# Changing a minibinder against a nucleotidyl transferase domain

The target was a polymerase nucleotidyl transferase domain-containing protein from Armatimonadota: MTSDSLLQRFVQEVLPVICERLQPERVILFGSRARGEARCGSDLDVIVVAQAFADVPFLQRMPMMLRLARFPRHIDYLCYTPAEFEQAIQTSTLVNAAVREGRVLYPDSEEQAKPLSAATSTQV

The starting design was a 70-residue minibinder: MSDFETEEDLKEEFKKLLKQFEKLVPLSPEAKKLYEKAKKMLDKFEKGEPIDEEEFMELYFEMKQILEKQ

In silico complex, binder last:
């Protein structure tokens, strides 16, 4: 369990609302908190991937997310449909880094295969 | 309502961020490239021209993350 109490509150209080209302395919923490650098004043930076955004103009998605649930700190949401996200991984340095450094908050971690066999595949 | 209630709020935050980001331009070719792209985007937005809204948000986050590392 991380020592980041603000992240823990987000996961307990906000993430369930996101999942219930949007049925996202993925929610990813990125930025300084994902790197374990949470300090006084650090924002939550969160990617939300959901087909539900297809009918929502891109600039209105963050305000929509902010209205879903009250939270004591500002959350910077970056919201994609699944198709947009797959393309952004290939075309955006920001999103590529977020996938490499980020922490998948939803779905639970077992579907993200650890690269255990990749790390040892050069032997035997 | 919050500071991100409207597209005008987002435009103003982007503008503030771009001004802060300008200080990094002499230090990095990557910062110069990002600055020029973001400035073009802001100019279009201020004129009421259609913009690539996904790119606008991605530029916003890119600048924020680079500035946070300073």

The site combined a greasy helical patch (target Phe58, Leu59, Met62 and Leu66), neighbouring Leu78, Tyr80 and Leu94, and an acidic cluster on the strands (Asp43, Asp45 and Asp76). The binder's third helix made most of the contacts.

All structures and binding effects here were computed, not measured. Each design was compared with the parent, meaning the best design up to that point.

## F4K and F56K

Modelling F4K with F56K suggested far poorer binding. Binder Phe4, in the N-terminal loop, had rested against target Met62, Leu66 and His74, while Phe56 in helix 3 had touched target Leu59. The variant could not be placed reliably. Charged lysines probably suited these greasy surfaces badly, though neither change was tested alone.

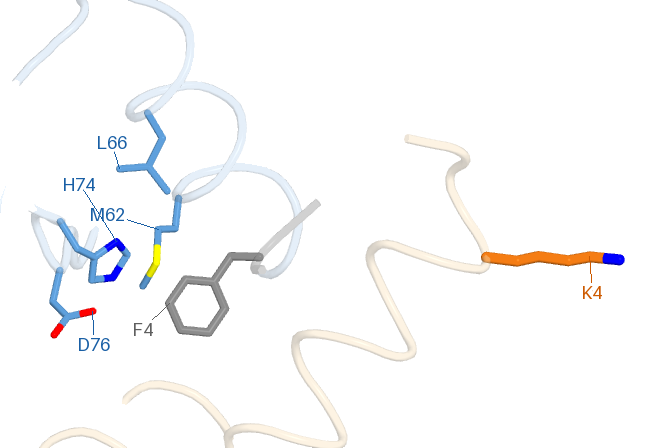
F4K, laid onto the parent's pose near target Met62, Leu66 and His74, with the old side chain gray, the new one orange and target residues blue. In every panel, a dashed line is a polar contact in that particular model; the text counts only contacts that most of the models share.

## M57F

In the M57F variant, predicted binding was weaker than in the parent. The ring kept methionine's contacts with target Phe58 and Leu59 and added Met62 and Leu78. However, binder Glu54 and Glu58 lost hold of target Tyr80, and binder Phe61 left target Met62. A rigid ring in mid-helix may have gained its contacts at its neighbours' expense.

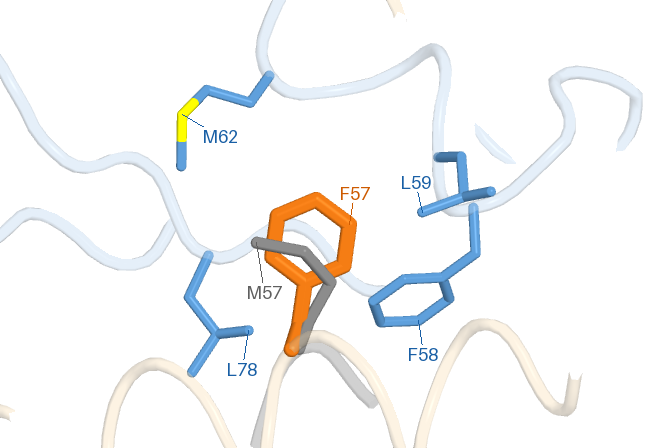
M57F beside target Phe58, Leu59, Met62 and Leu78.

## E62H and K69G

Predicted binding after E62H and K69G was on par with the parent's, which stayed in place. Binder Glu62 had leaned on target Leu94, whereas histidine only brushed it and Thr93. At the binder's tail, a faint contact with target Arg35 gave way to one with Arg39. Binder Gln65 gained a hydrogen bond to target Asp45, without evident net benefit.

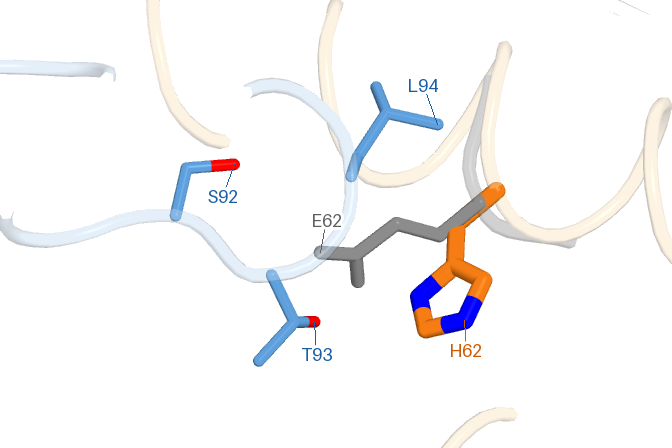
E62H near target Ser92, Thr93 and Leu94.

## E7D and M57L

With E7D and M57L introduced, binding was expected to stay about the same, and neither was kept. In helix 1, binder Asp7 traded glutamate's packing on target Leu59 for a hydrogen bond to Gln60. Binder Leu57 also left target Leu59, but kept Phe58 and reached Met62 and Leu78. Unlike phenylalanine, it preserved the neighbouring Tyr80 contacts, suggesting that an aliphatic side chain fitted more easily.

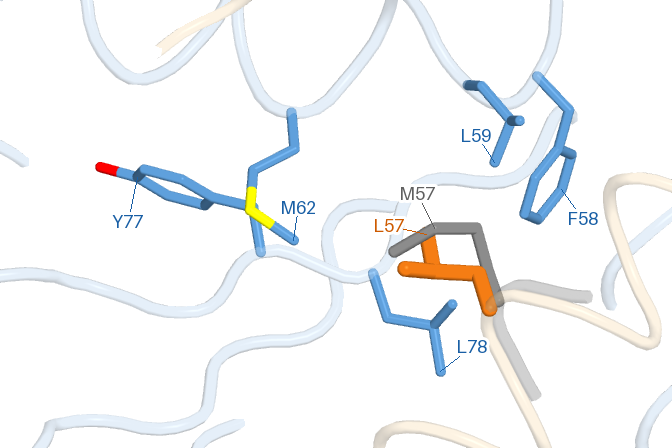
M57L among target Phe58, Leu59, Met62 and Leu78.

## E54F and F61N

Changed by E54F and F61N, the binder was predicted to bind far less strongly, and no trustworthy arrangement emerged. Binder Glu54 had lain against target Phe58 and Tyr80. Phe61 had nestled among target Phe30, Met62, Asp76, Tyr77, Leu78 and Leu94. Small, polar asparagine could hardly fill that pocket, making it the likelier culprit, although E54F may have contributed.

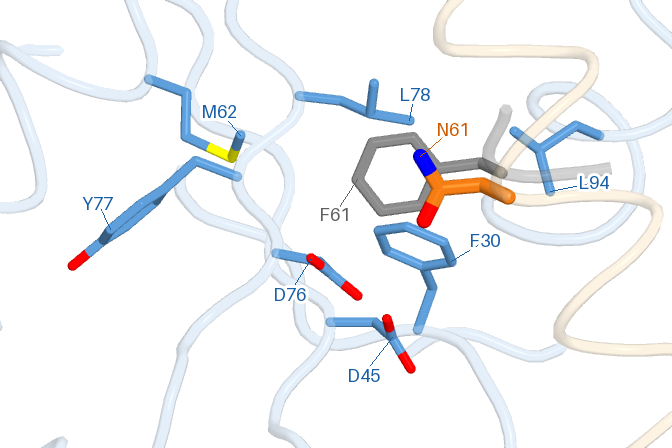
F61N with target Phe30, Met62, Tyr77, Leu78 and Leu94.

## M57Y and E68K

Modelling M57Y with E68K pointed to much poorer binding. Binder Tyr57 exchanged target Leu59 for Met62 and Leu78 and hydrogen-bonded to the Tyr77 backbone. Binder Lys68 replaced an apparent repulsion from target Asp43 and Asp45 with a salt bridge to Asp45. Both looked attractive, but binder Glu58 lost target Leu94. As with M57F, an aromatic ring may have been awkward, though the two changes could not be separated.

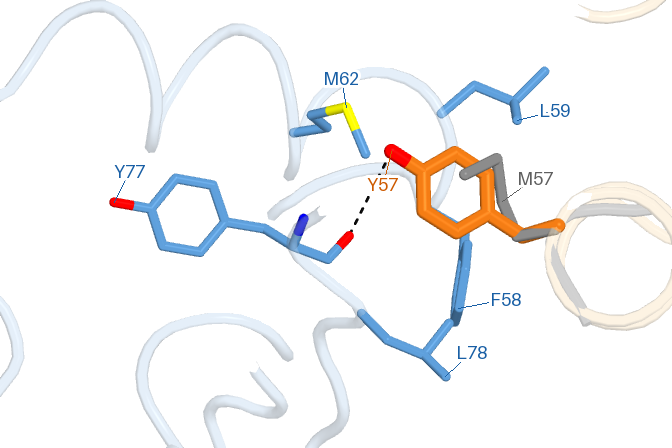
M57Y beside target Phe58, Met62, Tyr77 and Leu78.

## E7Q and E68W

In the variant carrying E7Q and E68W, modelled binding matched the parent's, so the parent remained. Binder Gln7 still touched target Leu59. Trp68 removed a negative charge near the target's aspartates and spread over its Ser32, Glu37 and Arg39. Binder Gln65 gained hydrogen bonds while Glu58 lost target Leu94. Relieving the apparent repulsion brought no net gain.

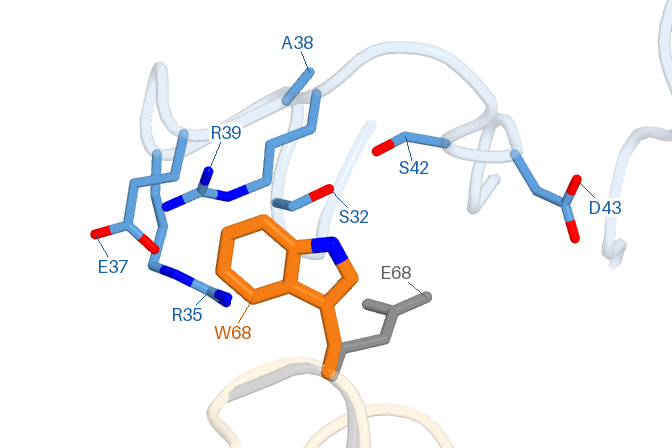
E68W near target Ser32, Glu37, Arg39 and Asp43.

## E49Q and E58P

Predicted binding after E49Q and E58P was far worse than the parent's, with no dependable placement on the target. Binder Glu49 sat in a loop without lasting target contact, but Glu58 had hydrogen-bonded to target Tyr80 and touched Leu94. Proline cannot make that bond and lacks the backbone NH a helix needs, so it plausibly disrupted helix 3.

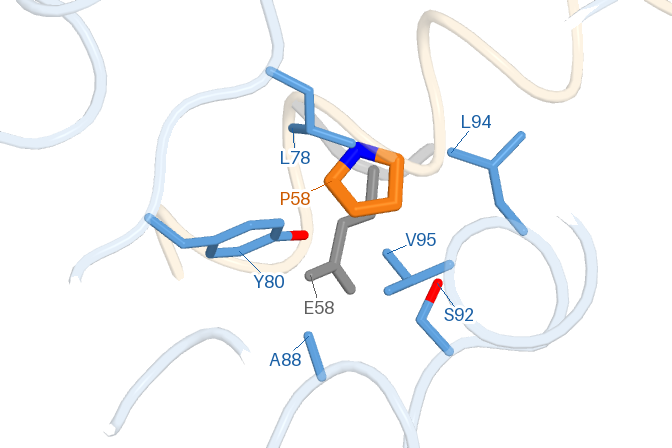
E58P near target Tyr80, Ser92 and Leu94.

## K69R

Introducing K69R was predicted to improve binding, and this design became the parent. Near the end of helix 3, lysine had only grazed target Arg35, whereas arginine settled against it. Although both are positive, arginines can stack their flat guanidinium groups, which may have helped. Like charges in proximity were not automatically harmful.

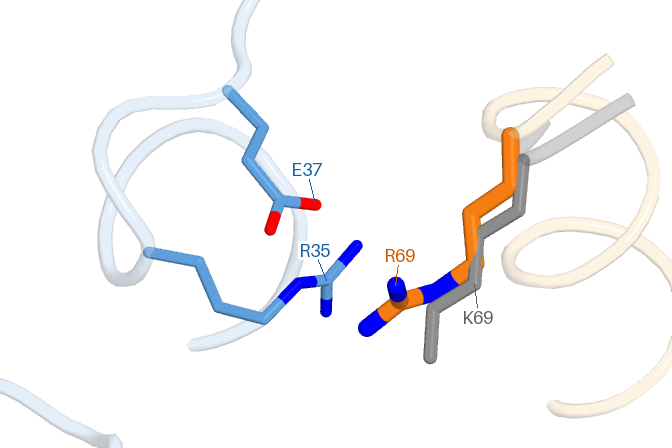
K69R beside target Arg35 and Glu37.

## R69Q

Changed by R69Q, the binder was expected to bind about as strongly, and Arg69 was retained. Glutamine made only slight contact with target Arg35, losing both the packing and the charge repulsion. These may have cancelled, but stacking alone could not explain why arginine had beaten lysine.

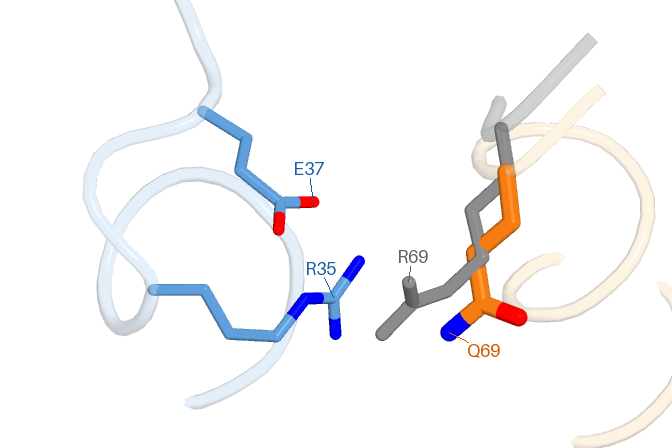
R69Q beside target Arg35 and Glu37.

## E13R and E53Q

Modelling E13R with E53Q suggested better binding, and both were carried forward. In helix 1, binder Glu13 had made no lasting target contact, while the longer arginine lay against target His74 and hydrogen-bonded to it. Binder Gln53 preserved glutamate's hydrogen bonds to the backbone of target Phe58 and Leu59. The new contact offered one explanation, but both changes also removed negative charge facing a partly acidic site, and neither was isolated.

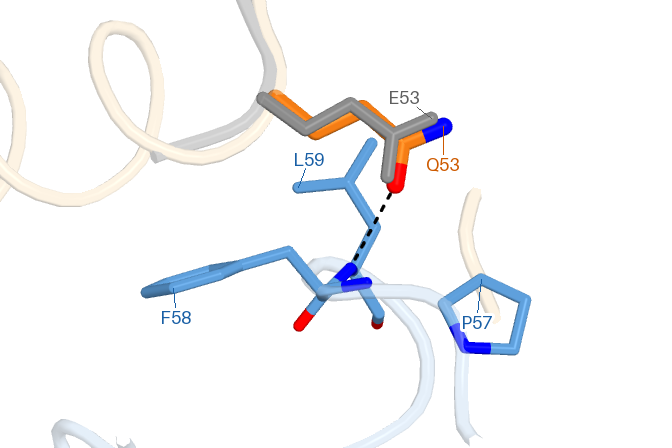
E53Q beside target Pro57, Phe58 and Leu59.

## K64R

In the K64R variant, computed binding was weaker than in the parent. Both side chains formed salt bridges from helix 3 to target Asp43, Asp45 and Asp76, but only lysine also packed against Asp76. A new hydrogen bond from binder Glu68 to target Ser32 did not compensate. Lysine's compact charged tip probably fitted the cluster better.

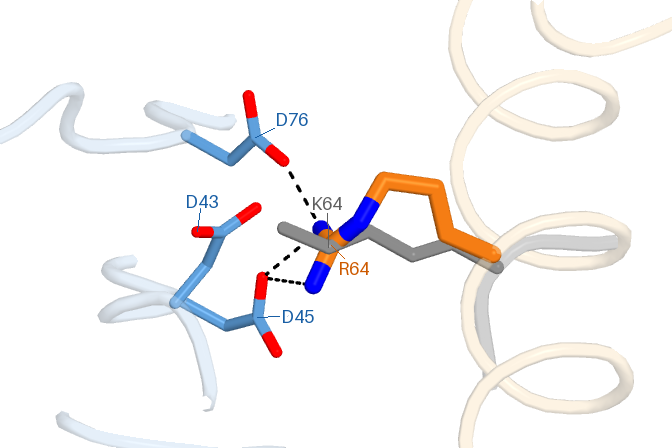
K64R with target Asp43, Asp45 and Asp76.

## F45I and E68S

Predicted binding after F45I and E68S was level with the parent's, and both were dropped. In helix 2, binder Ile45 lost phenylalanine's contact with target Leu59. Binder Ser68 removed the charge near target Asp45 and hydrogen-bonded to Arg35. Contacts with target Phe58 and Tyr80 also fell away, so gains and losses may have balanced.

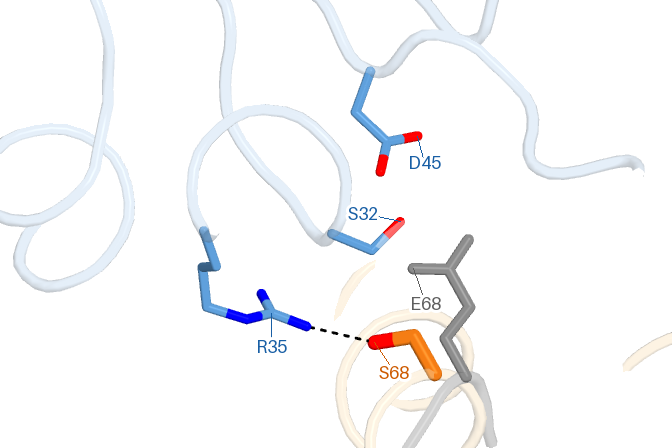
E68S near target Ser32, Arg35 and Asp45.

## E58R and F61Y

With E58R and F61Y introduced, binding was predicted to weaken greatly. Binder Arg58 lost the hydrogen bond to target Tyr80 and merely skimmed Ser92 and Leu94. Tyr61 stayed in the pocket and hydrogen-bonded to the backbone of target Asp76 and Tyr77, but binder Gln65 lost its bond to target Asp45. Burying a hydroxyl may have been costly, or losing Glu58, or both.

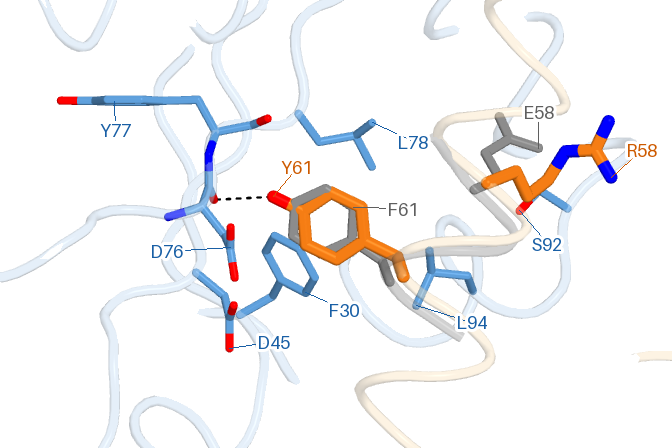
F61Y and E58R with target Phe30, Asp76, Tyr77, Ser92 and Leu94.

## S2T and E54M

Changed by S2T and E54M, the binder was expected to bind just as strongly, leaving the parent in place. Neither residue at binder position 2 engaged the target. Met54 kept glutamate's packing on target Phe58 and Tyr80 and added Glu84. A flexible chain seemed sufficient here, with or without a charge.

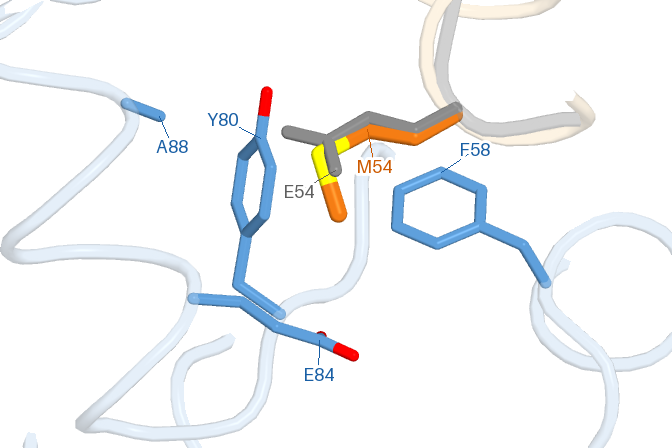
E54M near target Phe58, Tyr80 and Glu84.

## M1N and E5F

Modelling M1N with E5F suggested better binding, and this design became the parent. Binder position 1 had no stable target contact before or after. In the same loop, Glu5 had touched only target Leu66, whereas Phe5 covered Met62, Pro63, Leu66 and His74, although binder Leu10 lost target Leu59. A ring on this largely greasy patch was the likely benefit, but it was not tested alone.

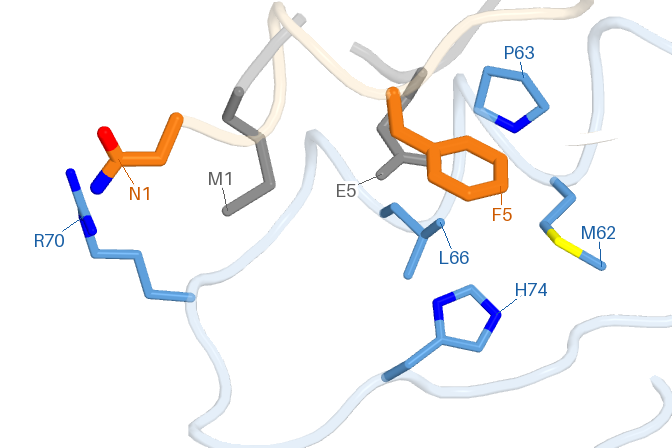
E5F, made together with M1N, near target Met62, Pro63, Leu66 and His74.

## F61V

In the F61V variant, predicted binding was weaker than in the parent. Valine still touched target Phe30, Leu78 and Leu94 but no longer reached Asp45, Asp76 or Tyr77. Small gains by binder Met57, Glu58 and Lys64 did not make up the difference. This single change suggested that the pocket needed size as well as hydrophobicity.

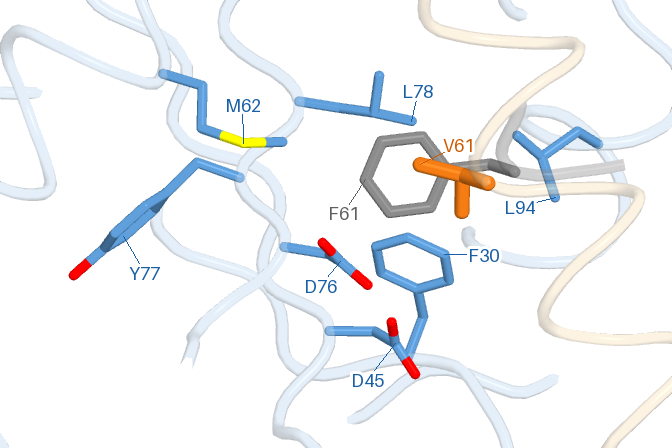
F61V among target Phe30, Asp76, Tyr77, Leu78 and Leu94.

## The final design

The best design combined M1N, E5F, E13R, E53Q and K69R: NSDFFTEEDLKERFKKLLKQFEKLVPLSPEAKKLYEKAKKMLDKFEKGEPIDQEEFMELYFEMKQILERQ

It was predicted to bind far better than the starting design, with a confidently modelled interface.

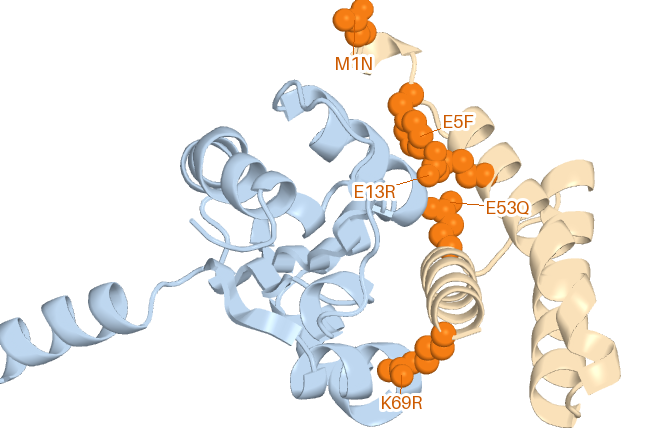
The final complex, with the target pale blue, the binder pale orange and side chains that differ from the start as orange spheres.

## What this target wants

The predictions favored an intact helix 3 with phenylalanine at binder position 61, filling the pocket by target Phe30, Leu78 and Leu94, and lysine at 64, meeting the aspartates. Position 57 suited methionine or leucine against target Phe58. Glu58 held target Tyr80, while Gln53 bonded to the backbone of target Phe58 and Leu59.

Around that core, they favored designs with an aromatic ring at binder position 5 over target Met62 and Leu66, and arginine at 13, which finally reached both target His74 and Asp43. Position 69 did better with arginine than lysine, and glutamine matched arginine. Positions 7, 54, 62 and 68 accepted some variety.

They disfavored valine at 61, arginine at 64 and phenylalanine at 57. Paired changes also cautioned against lysines at 4 and 56, tyrosine at 57, proline or arginine at 58, and asparagine or tyrosine at 61. Extra contacts often brought no predicted benefit, especially when neighbouring residues lost theirs.